The target is an archaeal TFIIB-type zinc ribbon-containing protein.

Target sequence: MALRFPDSMDECVYFTRRNIDKGKVIAWVFKEKCPKCGKALMGKPKDEKTGKVKIRAKEYVCPSCGYTAEKGAYEDTLTVNIQYTCPHCGHKGETQESFKRKKVQMFDEESQKKKAVDAIKFKCAKCGKDILITKKMK

Starting minibinder: MSKKRFKKYKKKAKRYIRRKLKSGEKPSLSPFTLLDVLDVEDEGDEEYFYFFQEMQYEMKRINEELKNQ

Modelled complex:
Amino acid sequence: MALRFPDSMDECVYFTRRNIDKGKVIAWVFKEKCPKCGKALMGKPKDEKTGKVKIRAKEYVCPSCGYTAEKGAYEDTLTVNIQYTCPHCGHKGETQESFKRKKVQMFDEESQKKKAVDAIKFKCAKCGKDILITKKMK
Amino acid sequence: MSKKRFKKYKKKAKRYIRRKLKSGEKPSLSPFTLLDVLDVEDEGDEEYFYFFQEMQYEMKRINEELKNQ
Repeated sequence: MALRFPDSMDECVYFTRRNIDKGKVIAWVFKEKCPKCGKALMGKPKDEKTGKVKIRAKEYVCPSCGYTAEKGAYEDTLTVNIQYTCPHCGHKGETQESFKRKKVQMFDEESQKKKAVDAIKFKCAKCGKDILITKKMK
Repeated sequence: MSKKRFKKYKKKAKRYIRRKLKSGEKPSLSPFTLLDVLDVEDEGDEEYFYFFQEMQYEMKRINEELKNQ
């Protein structure tokens, strides 16, 4: 069970590193070949004038054939690679999960209310407890 | 990302690249090296990812500039 590590952010559609209490998570999602033509990797569209990726685009496109997929539906088909140190037991592991964000209820200290946040959820291989990769809550 | 934060991380990137070039080593521009060198606080998935993409480009440019001194 050996993960392939990216050499560049350009290989990825997603990359993050989080400290979670005394644990740590690094997660990344590789670009995949176009399901229609197979000749190029799916990615977010680029601005033709500047060459910069349209990071907030709501779709992925094939630069070779123009095949376009809606962002959420396409991302749900992808695999997230995770390297972690479990915040519960300290186990160091690597795993792969579906790149699906789930709504998780979390208490928000500023609003004094529970809020739904998007998270990638997976289990520690040693202790079996859930580990969440969420947006940073300040 | 504020201009002040970007300037701070650009300085860190420059320091790292100069150190590697002075020692005769090739600077690594991998995402894992970027994480260690910049020690960037993760502000959120999209903002964090955008920032690393921009810094990767900036580090490549700095490396070329310093090699051509």

All structures and binding outcomes here are computed, and none has been tested by experiment.

Problem: How does the binder edit D42W affect the predicted favourability of binding?

Solution: It is essentially unaffected, so the starting design remains the baseline. Asp42, in a loop, hydrogen-bonds to the target's Thr16 and forms a salt bridge with Arg18. In a shifted pose, tryptophan gives up that bridge but rests against the target's Phe15 and pairs backbones with Arg17, which may compensate.

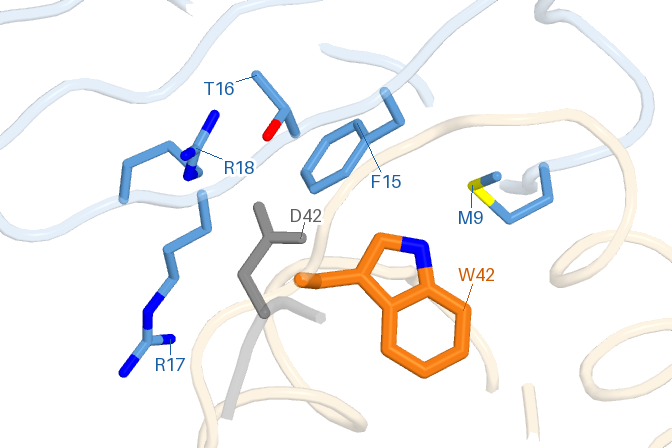
D42W beside target Phe15, Thr16, Arg17 and Arg18, with the old side chain gray, the new one orange and the target's residues blue. The close-ups each come from a single predicted structure, whose polar contacts are dashed; the text counts only contacts that most of the models share.

Problem: Claim: the S23A mutant binds better than the baseline. Agree or disagree?

Solution: Disagree; it is predicted to be about equal. Neither serine nor alanine at this site in the first helix keeps steady contact with the target.

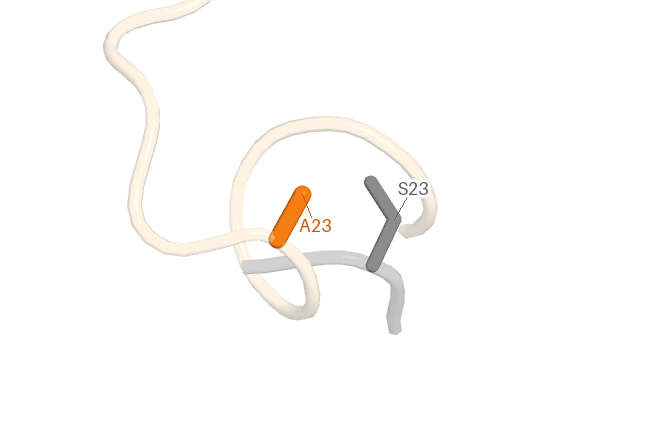
S23A, with no target residue near enough to draw.

Problem: Does D45M+E46W favour binding or disfavour it?

Solution: The prediction disfavours it. In the third helix, Asp45 forms salt bridges with the target's Arg18 and Arg101, and Glu46 with its Lys71. The mutant cannot be placed reliably. Removing two acids that face basic partners is a plausible cause, though their effects cannot be separated.

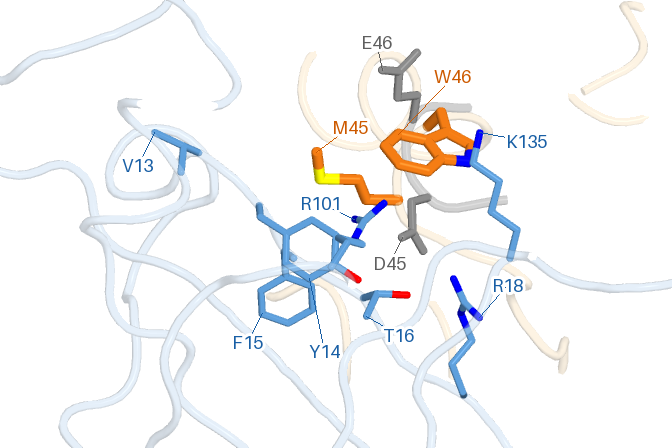
D45M+E46W laid onto the earlier pose, near target Tyr14, Arg18 and Arg101.

Problem: What does S30A do to the predicted favourability of binding?

Solution: It changes little. Ser30, in a loop, only grazes the target's Asp7, and alanine similarly brushes Pro6 and Asp7. The hydroxyl seems to contribute little in this pose.

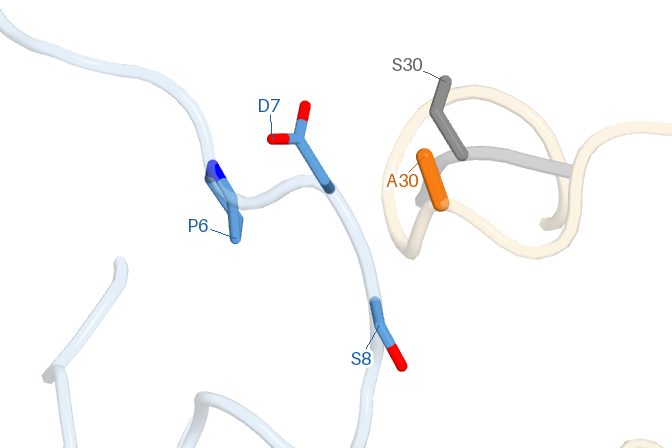
S30A beside target Pro6, Asp7 and Ser8.

Problem: Claim: D36M+E41D makes a better binder than the baseline. Agree or disagree?

Solution: Disagree; the two are modelled as about equal. Asp36 in the second helix loses its salt bridge to the target's Arg17, and loop residue Glu41 loses its bridge to the target's Lys136. The replacements make almost no contact, so these charge pairs appear dispensable.

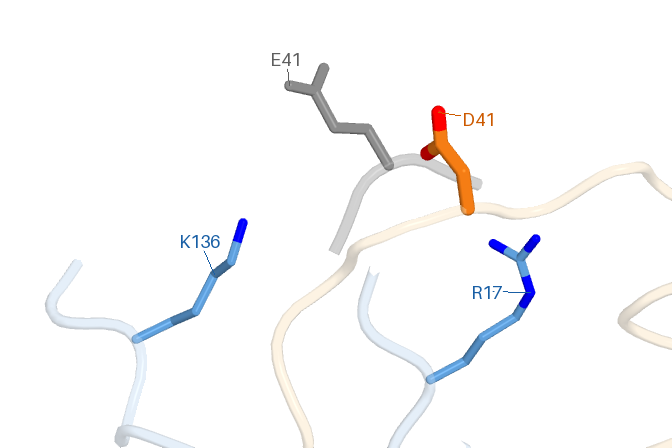
E41D with target Arg17 and Lys136.

Problem: Does L35H+Y50S favour binding or disfavour it?

Solution: It is predicted to disfavour it. Leu35 in the second helix lies against the target's Phe15 and Arg17, while Tyr50 in the third covers the target's Ile55. The mutant has no dependable pose. Both edits make a packing side chain more polar, and either could be responsible.

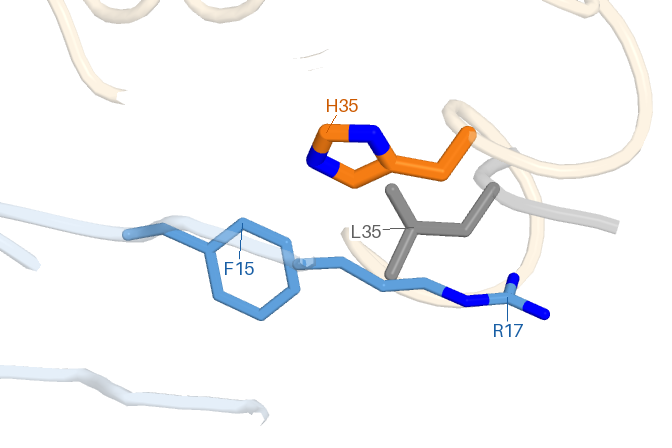
L35H beside target Phe15 and Arg17.

Problem: How does Q53E affect the predicted favourability of binding?

Solution: It goes up, and this mutant becomes the baseline. Gln53 in the third helix touches the target's Met9, whereas glutamate sits near the target's Asp10, a like-charge pairing that does not explain the gain. The benefit may lie elsewhere, as the binder's Ser30 now hydrogen-bonds to the backbone of target Pro6 and Asp7.

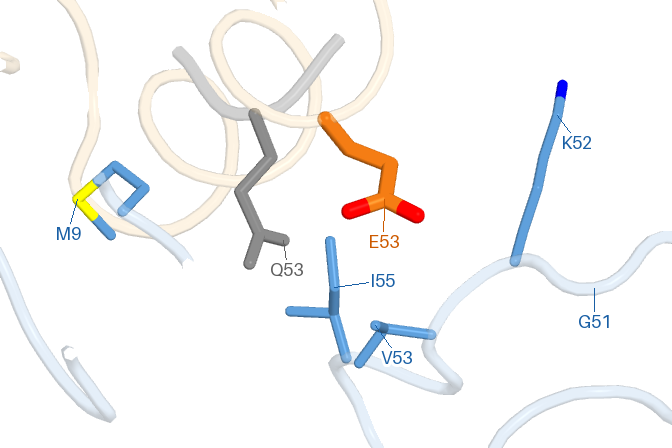
Q53E near target Met9, Lys52, Val53 and Ile55.

Problem: Claim: the L35Y mutant outperforms the baseline. Agree or disagree?

Solution: Disagree; it is predicted to bind worse. Tyrosine keeps leucine's contacts with the target's Phe15 and Arg17 and also reaches Met9. However, the pose shifts, and the binder's Ser30 and Asp42 lose bonds to target Pro6 and Asn19, respectively. The ring may be too bulky here.

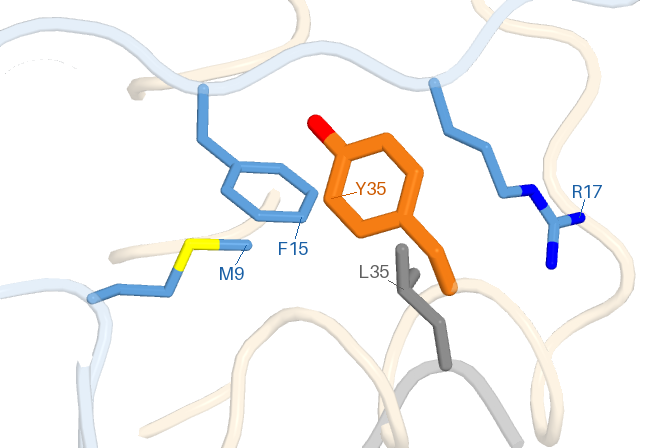
L35Y against target Met9, Phe15 and Arg17.

Problem: Does D45N+F49L favour binding or disfavour it?

Solution: The prediction strongly disfavours it. In the baseline, Asp45 engages the target's Thr16, Arg18 and Lys136, while Phe49, one helical turn away, nestles among target Met9, Val13, Tyr14 and Ile55. No convincing complex emerges for the mutant. The lost charge, the lost ring or both could account for this.

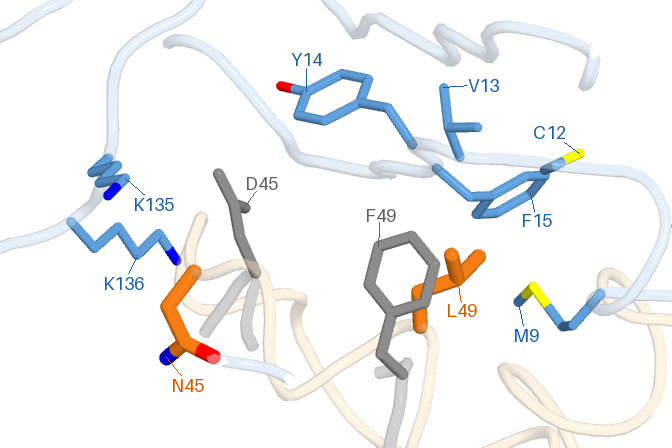
D45N+F49L near target Met9, Val13, Tyr14 and Lys136.

Problem: What happens to the predicted favourability of binding with P31H?

Solution: It drops sharply. Pro31, at the start of the second helix, tucks against the target's Pro6, Ser8, Met9 and Phe15. With histidine, the binder's placement is uncertain. A larger, polar ring probably fits this snug site poorly and lacks proline's backbone rigidity.

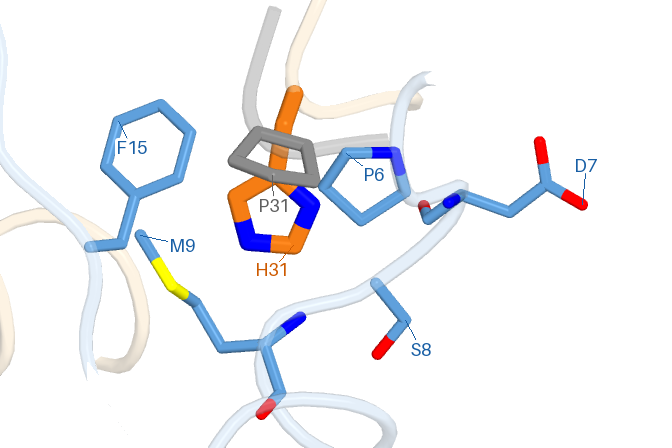
P31H among target Pro6, Ser8, Met9 and Phe15.

Problem: Claim: D45R+F49L binds better than the baseline. Agree or disagree?

Solution: Disagree; it is predicted to bind far worse, and no reliable pose is found. Arginine brings positive charge to a site beside the target's Arg18 and Lys136, while leucine removes the binder's Phe49 ring. Both F49L mutants fare badly, but both also lose Asp45, so neither isolates the cause.

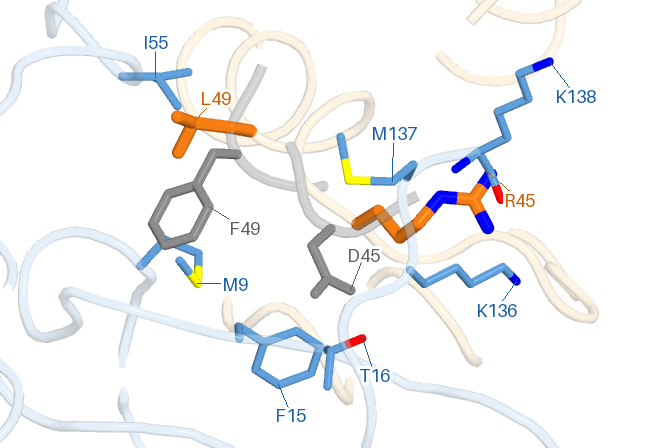
D45R+F49L laid onto the earlier pose, near target Met9, Phe15, Ile55 and Lys136.

Problem: Does E53F favour binding or disfavour it?

Solution: Neither, the prediction suggests, so Glu53 stays. Phenylalanine removes the like charge near the target's Asp10 and leans on its Met9 and Ile55. Meanwhile, the binder's Glu46 loses a salt bridge to target Arg56, one of several changes that may offset the new packing.

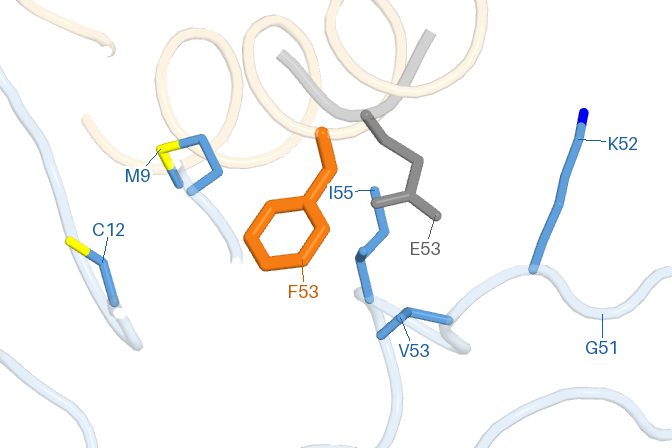
E53F near target Met9, Lys52 and Ile55.

Problem: How does F32V affect the predicted favourability of binding?

Solution: It rises greatly, and this mutant becomes the baseline. Phe32 in the second helix touches the target's Phe5, Pro6, Phe15, Ile26 and Trp28, while valine keeps only Phe5 and Pro6. The smaller side chain may let the binder settle better, since its Asp36 regains a salt bridge to target Arg17 and its Asp42 bonds to the backbone of target Asn19.

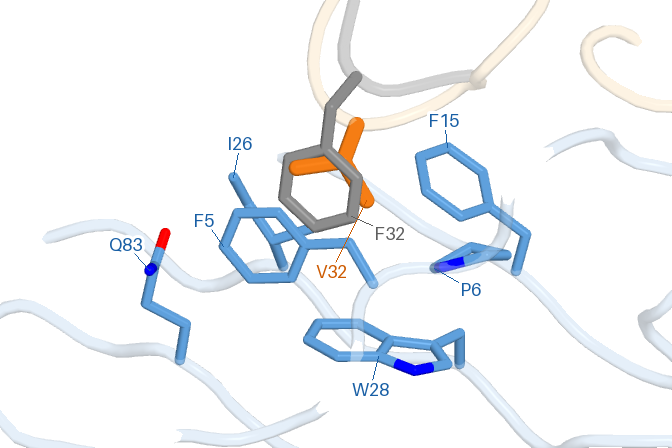
F32V near target Phe5, Pro6, Phe15, Ile26 and Trp28.

Problem: Claim: E41Y+K60F improves on the baseline. Agree or disagree?

Solution: Agree; it is predicted to bind better, and both edits join the baseline. Glu41 merely skims the target's Arg17. Tyrosine hydrogen-bonds to target Arg17 and Lys24 and lies along these and Arg18 and Asn19, a good use of a polar ring among long side chains. Position 60 in the third helix has no lasting target contact before or after. Tyr41 is thus the likelier contributor, though it is never tried alone.

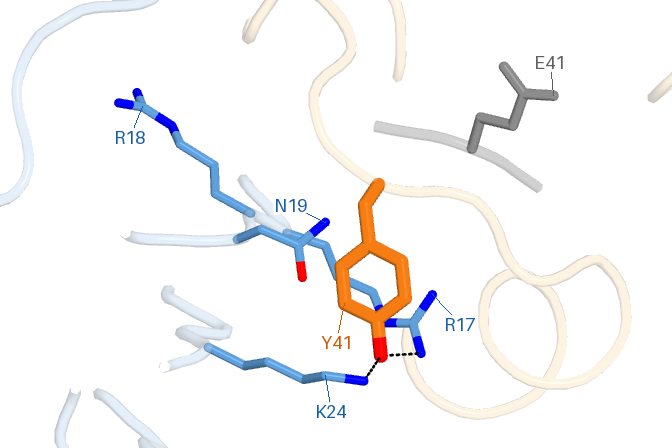
E41Y among target Arg17, Arg18, Asn19 and Lys24.

Problem: Does Q56N favour binding or disfavour it?

Solution: Neither, as modelled, so Gln56 stays. This third-helix residue hydrogen-bonds to the target's Asp10, which the shorter asparagine hardly reaches. That bond appears to matter little.

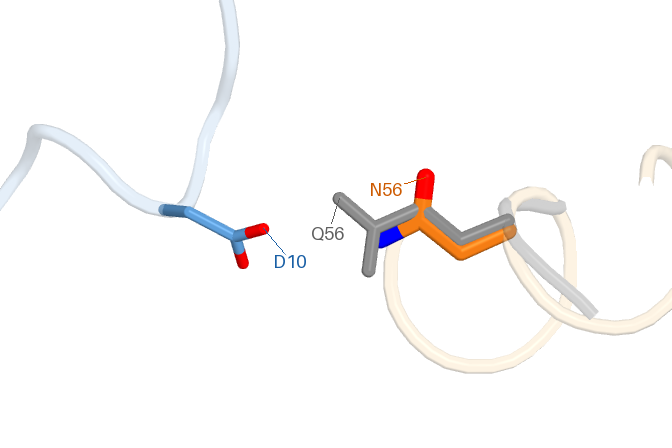
Q56N beside target Asp10.

Problem: How does L35Y affect the predicted favourability of binding in the current baseline?

Solution: It falls steeply. Tyrosine again adds the target's Met9 to the Phe15 and Arg17 contacts, and again the pose moves. The binder's Ser30 loses its backbone partners, target Pro6 and Asp7, and its Tyr41 loses a hydrogen bond to target Arg17. Extra bulk seems to cost more than the added contact returns.

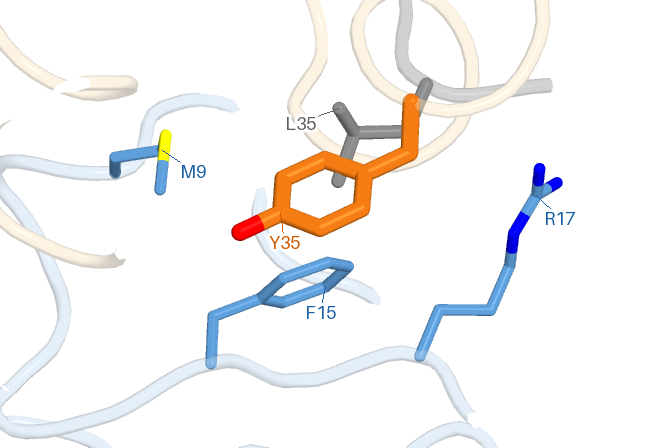
L35Y beside target Met9, Phe15 and Arg17.

The best design carries F32V+E41Y+Q53E+K60F. It has a confidently modelled interface and is predicted to bind far better than the starting design.

Final sequence: MSKKRFKKYKKKAKRYIRRKLKSGEKPSLSPVTLLDVLDVYDEGDEEYFYFFEEMQYEMFRINEELKNQ

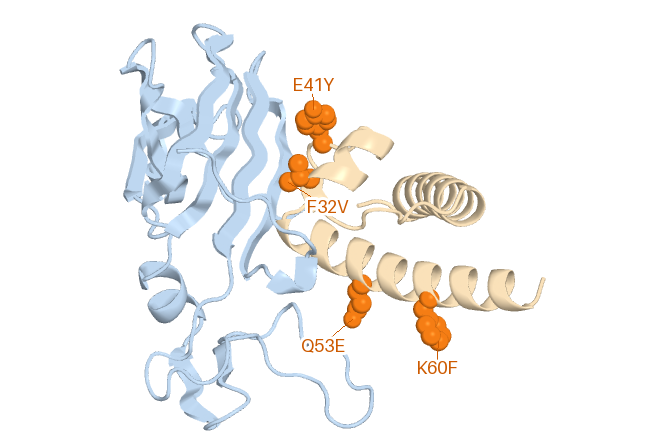
The final complex, with the target pale blue, the binder pale orange and the side chains that differ from the start as orange spheres.

The predictions favour compact, nonpolar side chains against the target's Phe5, Pro6, Met9 and Phe15: proline at binder position 31, valine at 32 and leucine at 35. Histidine at 31, phenylalanine at 32 and tyrosine at 35 all do worse, so more bulk is no sure gain.

They also favour keeping the binder's Phe49 against target Met9, Val13 and Tyr14, its Tyr50 against target Ile55, and its acidic Asp45 beside target Arg18, although the evidence comes only from paired edits. Binder Tyr41 appears well suited to the target's Arg17, Asn19 and Lys24. At binder position 53, glutamate does better than glutamine, and phenylalanine about matches glutamate. Binder positions 23, 30, 36, 42 and 56 tolerate the replacements tried, in the baselines where they are tried. Above all, the predictions favour avoiding changes that crowd the target's Phe15 region or remove the binder's Asp45 and Phe49 together.